Shaping a minibinder against a bacterial YCII-related domain-containing protein

Target sequence: MQYLLLCCFDEERWANLPESRRDEIMRQYGAWKQEITQSGQYRAGAKLQPTSSATTIRARHGKPTLTDGPFAETKEQLGGYHLIECQDLDEALAVARRIPTLDAGGVIEVRPLDPTM

Starting binder, 94 residues: MSAKERFQRQLDRELEEFVSLMRRAGSPSSDIAQLRAMMESAADSEALAAVFLQSLEDAARYTASNGRYQELARRMLEVVERIRSLAERFFAAQ

The site is mainly a helical stretch of the target from E19 to Q38, with K47 on a strand and Q49 in a loop. The binder meets it with its second and third helices, and every swap is made in the binder. All structures and binding outcomes here are computed, not measured. Each variant is built on, and compared with, the best design so far, called the incumbent.

With A33L+Q34N+S41N, predicted affinity falls sharply. Originally, binder A33 rests against target D23, binder Q34 lies on target M26, and binder S41 hydrogen-bonds to target Q34. The variant has no reliable modelled placement, so the responsible swap is unknown.

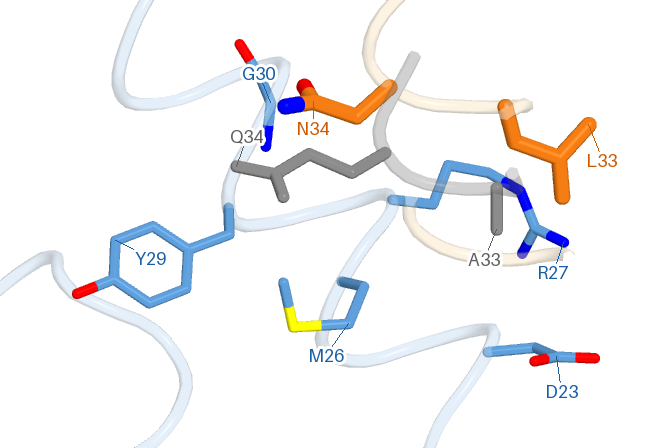
Q34N and A33L near target D23, M26 and R27, with old side chains gray, new ones orange and target residues blue. Throughout, dashed lines are the polar contacts of just the one model drawn; the description keeps to bonds found in a majority of the models.

S30V+D31Q+M38W also ranks far lower, with no dependable docking. Binder S30 sits against target R22 and M26, D31 forms a salt bridge with target K47, and M38 lies across target G30, K33 and Q34. Glutamine gives up the bridging charge, and tryptophan may be too bulky to replace a flexible methionine.

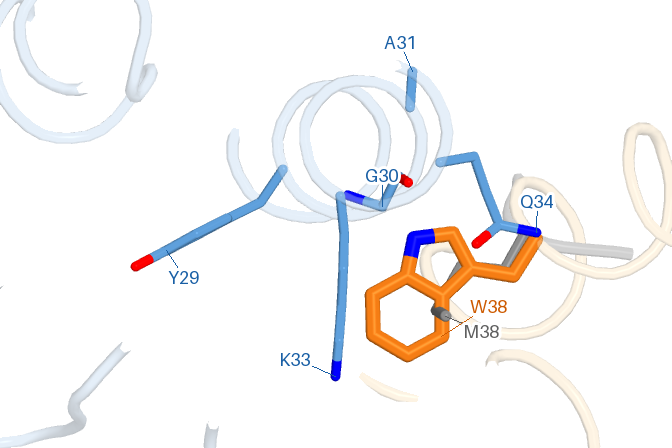
M38W laid onto the earlier design's pose, near target G30, K33 and Q34.

A37R+A47L+F52L is predicted to be severely damaging, and the complex becomes uncertain. Binder A47 and F52 have little contact to lose, but A37 sits against target R27 and G30. Glycine lets a neighbouring helix approach closely, plausibly leaving no room for arginine.

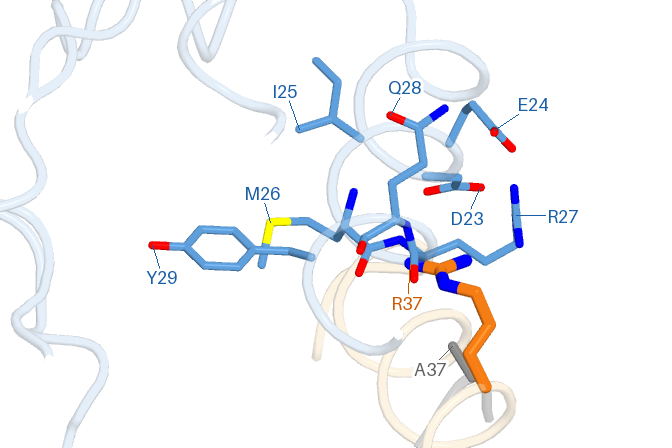
A37R laid onto the earlier design's pose, near target M26 and R27.

A33D+Q34K+M38I+A47L is predicted to diminish binding greatly, again without a trustworthy complex. Aspartate at binder position 33 could repel target D23, while branched isoleucine may not reproduce methionine's fit over target G30. The starting design remains the incumbent.

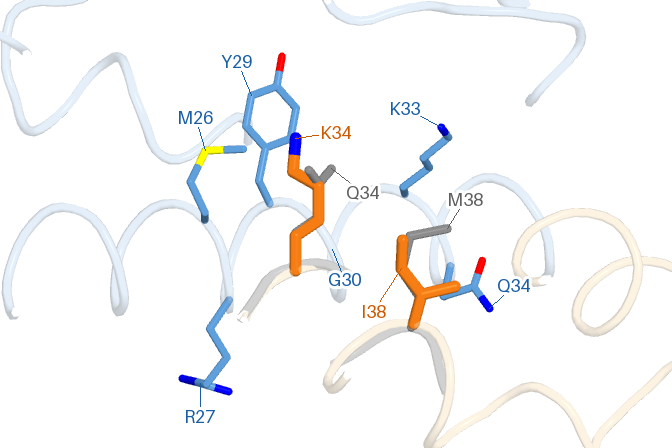
M38I and Q34K laid onto the earlier design's pose, near target M26, G30 and K33.

With A37G+V51S+D58N, predicted affinity rises. Glycine 37 only grazes target R27, G30 and A31. Binder position 51 trades nonpolar contact with target K33, T37 and Y42 for hydrogen bonds to target K33 and Q34, while position 58 stays unengaged. Binder A33 now reaches target R27, and E40 forms a salt bridge with it, although S41 loses its hydrogen bond. Smaller side chains may let the helices settle closer. The swaps are carried forward together.

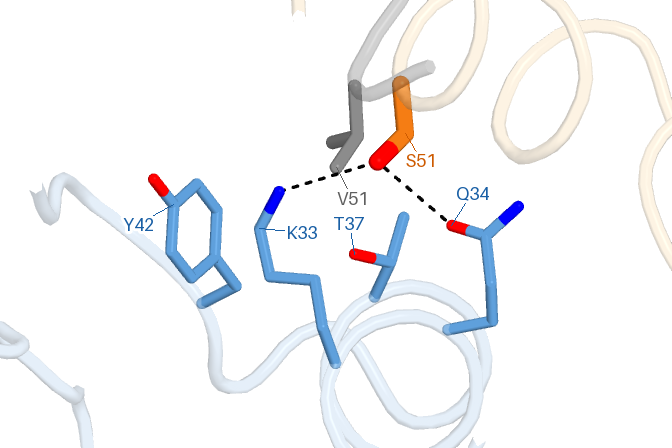
V51S near target K33, Q34, T37 and Y42.

G37N+M38F+S51V ranks far below the new incumbent and cannot be placed reliably. Valine removes the hydroxyl that bonds to target K33 and Q34, but the starting design docks with valine there. Crowding by asparagine and phenylalanine near target G30 is therefore the likelier cause.

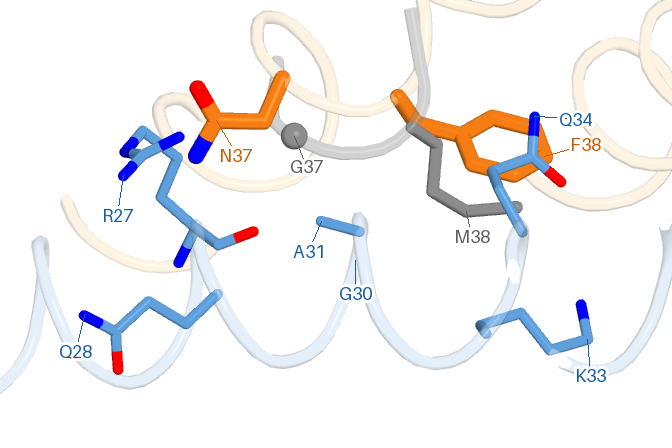
M38F and G37N laid onto the earlier design's pose, near target G30, A31 and Q34.

Predicted affinity drops steeply with G37Q+S41Y, and the binding mode is unresolved. Both original residues are small and merely brush the target, binder G37 near target G30 and binder S41 near target Q34. Light contact need not mean spare room.

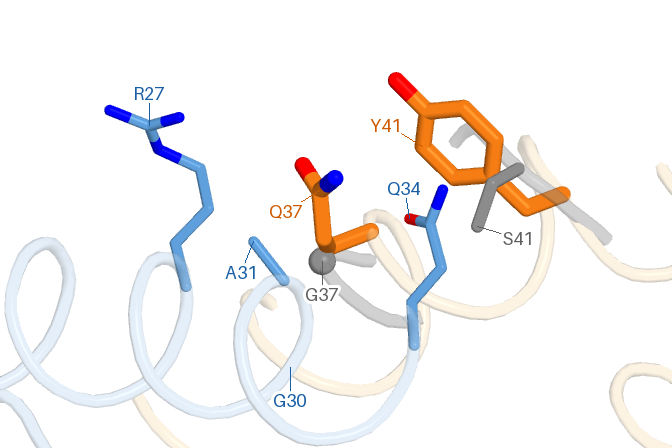
G37Q and S41Y near target R27, G30, A31 and Q34.

S41H+L48W+S51R is predicted to be highly damaging, leaving no credible arrangement. Binder L48 lies against target Q34, T37 and Q38, and S51 bonds to target K33 and Q34. All the swaps add bulk around target Q34, and arginine also brings positive charge toward target K33.

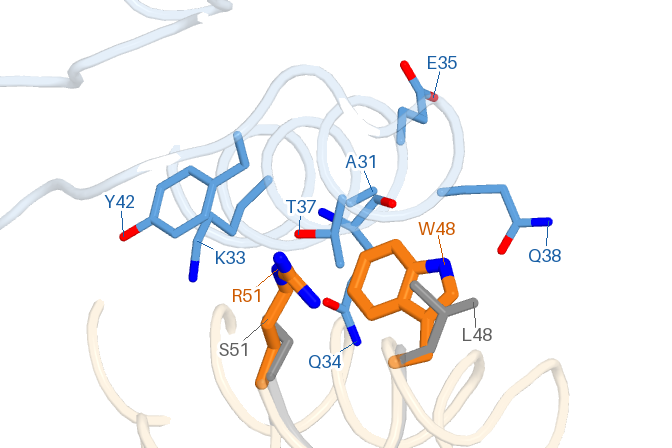
S51R and L48W laid onto the earlier design's pose, near target K33, Q34, T37 and Q38.

S30Y+Q34S+M38T+Y62Q ranks lower, though it still docks. Tyrosine 30 adds contact with target W14, serine 34 still meets target M26, and position 62 stays marginal. Threonine 38 keeps the backbone hydrogen bond to target Q34 but no longer reaches target K33. Shortening the central side chains may cost more than the tyrosine adds.

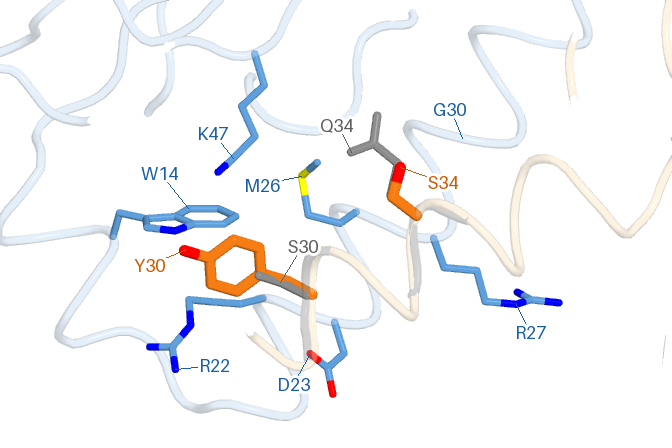
S30Y and Q34S near target W14, R22, D23 and M26.

Q34F+S41G is predicted to boost binding. Where binder glutamine 34 meets only target M26, phenylalanine also covers target Y29 and G30. A nonpolar ring suits this patch of methionine, tyrosine and exposed backbone. Glycine 41 gives up only a faint contact with target Q34. The ring is the likelier source of the gain, though neither swap is tested alone, and the pair enters the incumbent.

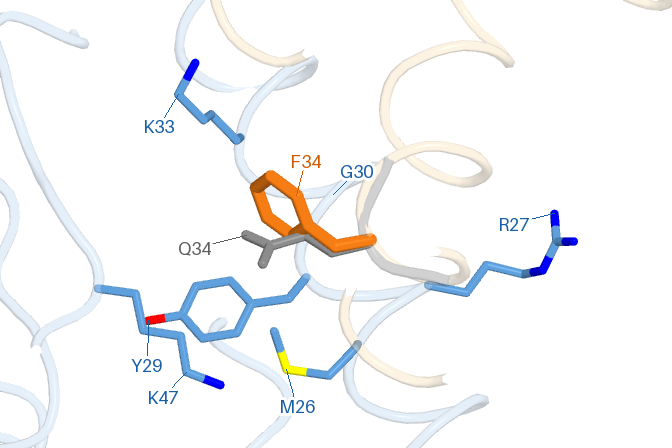
Q34F near target M26, Y29 and G30.

With D31M+A33G+R36F+S51H, predicted affinity falls a long way and the docking is unreliable. Binder D31 is by now only loosely touching target K47, and R36 has no lasting contact. More plausibly, the harm comes from removing the A33 methyl group against target D23 and R27, or from replacing the hydrogen-bonding S51 with a ring.

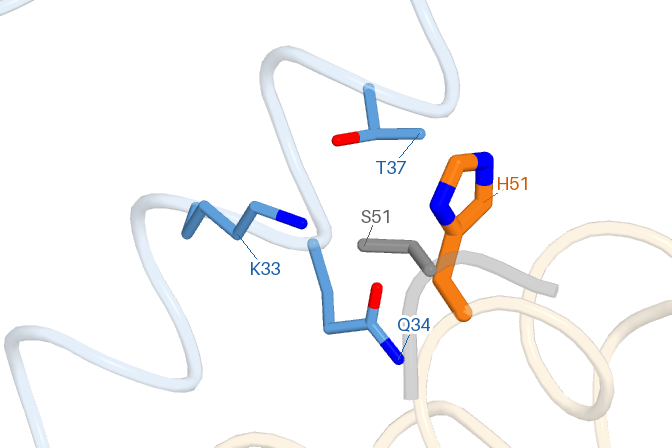
S51H near target K33, Q34 and T37.

S29P+A33S+M38Y ranks far lower. Proline 29 still touches target E19 but loses serine's hydrogen bonds to target E19 and D23. Serine 33 keeps alanine's contacts. Tyrosine 38 has the same neighbours as methionine, yet its backbone bond to target Q34 disappears, as do the hydrogen bonds from binder L48 and S51. New contacts elsewhere, including binder S55 with target K33, apparently cannot compensate.

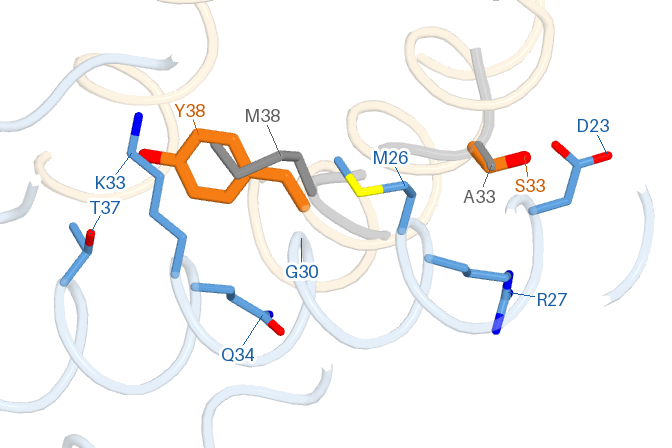
M38Y and A33S near target D23, R27, G30, K33 and Q34.

F34Y+F52P is predicted to diminish binding markedly. Tyrosine keeps the ring's contacts and adds target K33, while proline 52 presses more firmly on target Q34. However, binder M38 loses its contact and backbone bond with target Q34, and S30 leaves target R22. Proline may distort the third helix, so the added hydroxyl cannot be blamed alone.

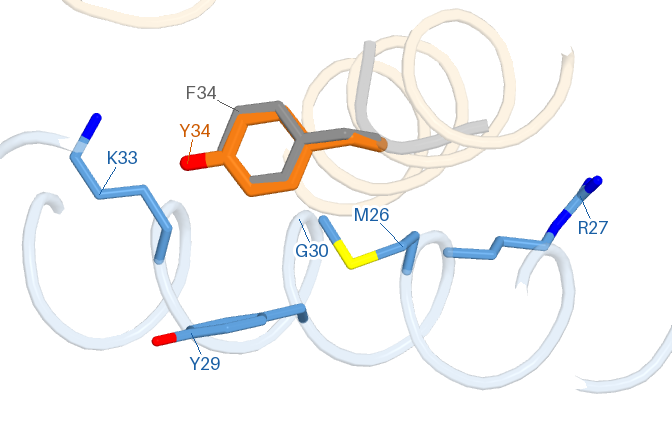
F34Y near target M26, Y29, G30 and K33.

S29G+G37R+E40Q+L48T sends predicted affinity sharply down, with no settled complex. It removes the binder hydroxyl that bonds to target E19 and D23, neutralizes the partner of target R27, and shortens the side chain against target T37 and Q38. Arginine again occupies the apparently tight position 37.

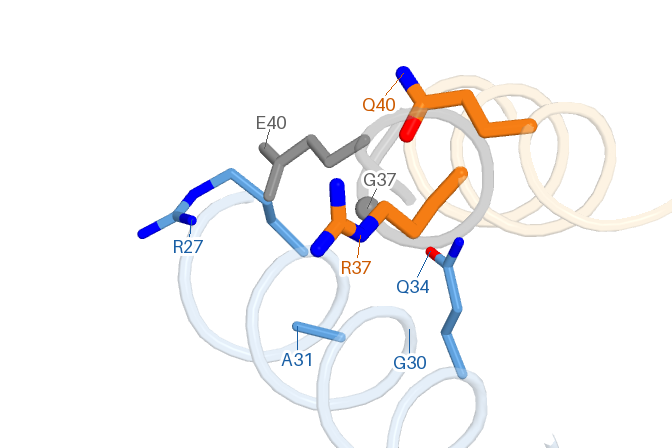
G37R and E40Q near target R27, G30, A31 and Q34.

F34L+E40I+L48F ranks much lower. Leucine 34 retains target M26 and Y29 but misses G30, and isoleucine 40 cannot form the salt bridge with target R27. Phenylalanine 48 loses target T37, and binder S51 no longer bonds to target K33. These nonpolar replacements seem to sacrifice both fit and charge pairing.

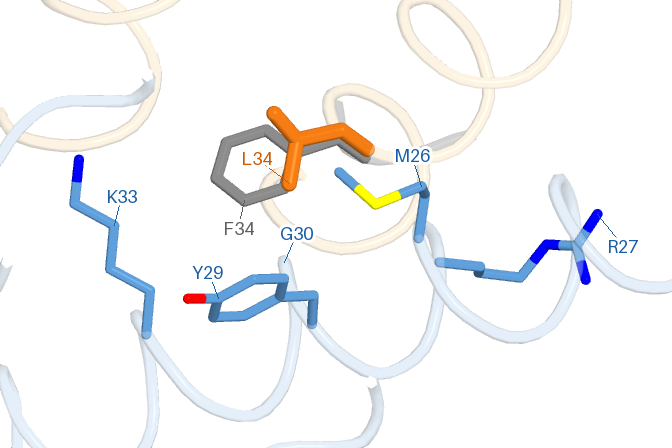
F34L near target M26, Y29 and G30.

M39L+L48Q+S55D+M76E is predicted to be advantageous. Glutamine 48 preserves leucine's contacts with target Q34, T37 and Q38 and adds a hydrogen bond to the backbone of target Q34. Aspartate 55 turns a glancing contact with target K33 into a salt bridge. These gains plausibly outweigh the loss of binder S51's hydrogen bonds and of S30's contact with target R22. Positions 39 and 76 make no lasting target contact, and all four swaps are kept.

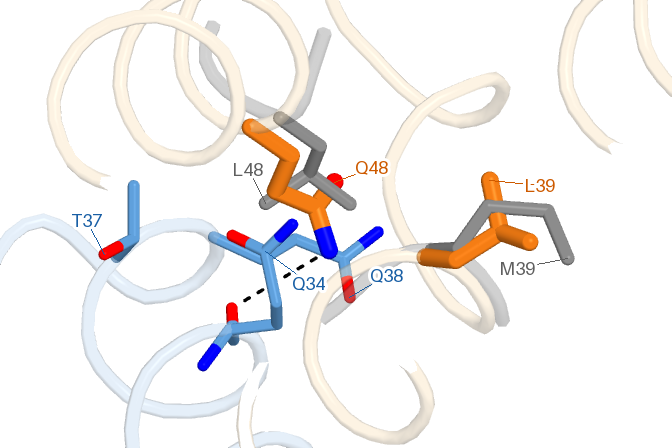
L48Q and M39L, with target Q34, T37 and Q38.

This variant is the best overall, ranking far above the start with a confidently predicted interface. It combines A37G+V51S+D58N, Q34F+S41G and M39L+L48Q+S55D+M76E.

Final binder: MSAKERFQRQLDRELEEFVSLMRRAGSPSSDIAFLRGMLEGAADSEAQAASFLQDLENAARYTASNGRYQELARRELEVVERIRSLAERFFAAQ

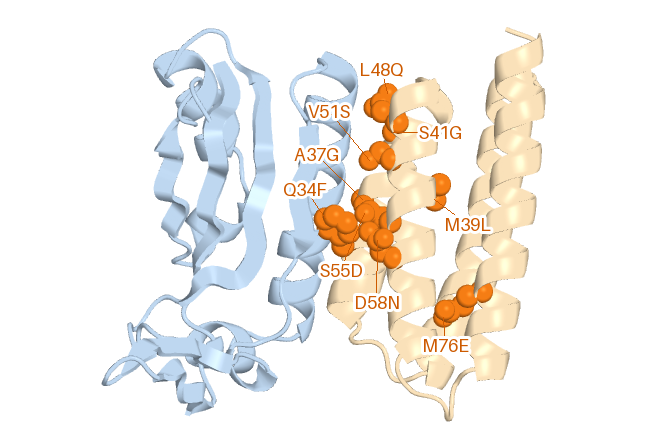
The whole final complex, with the target pale blue, the binder pale orange and side chains that differ from the start as orange spheres.

For this target, the predictions favor a close-fitting nonpolar centre with polar anchors around it. At the centre, binder F34 covers target M26, Y29 and G30, flexible M38 spans target G30, K33 and Q34, and A33 rests against target D23 and R27. At one end, binder S29 and S30 hydrogen-bond to the acidic E19 and D23 patch of the target. At the other, binder Q48 supplies both length and hydrogen bonding at target Q34. Acidic binder residues D31, E40 and D55 pair with target K47, R27 and K33, respectively.

The predictions also favor keeping binder positions 37, 41 and 51 small, with glycine, glycine and serine in the best design. They weigh against bulk at those positions, aromatic or branched residues at 38, rings at 48, proline at 29 or 52, and loss of the charge at 40. Because every variant combines swaps, these preferences are inferred from patterns across variants and are not isolated effects.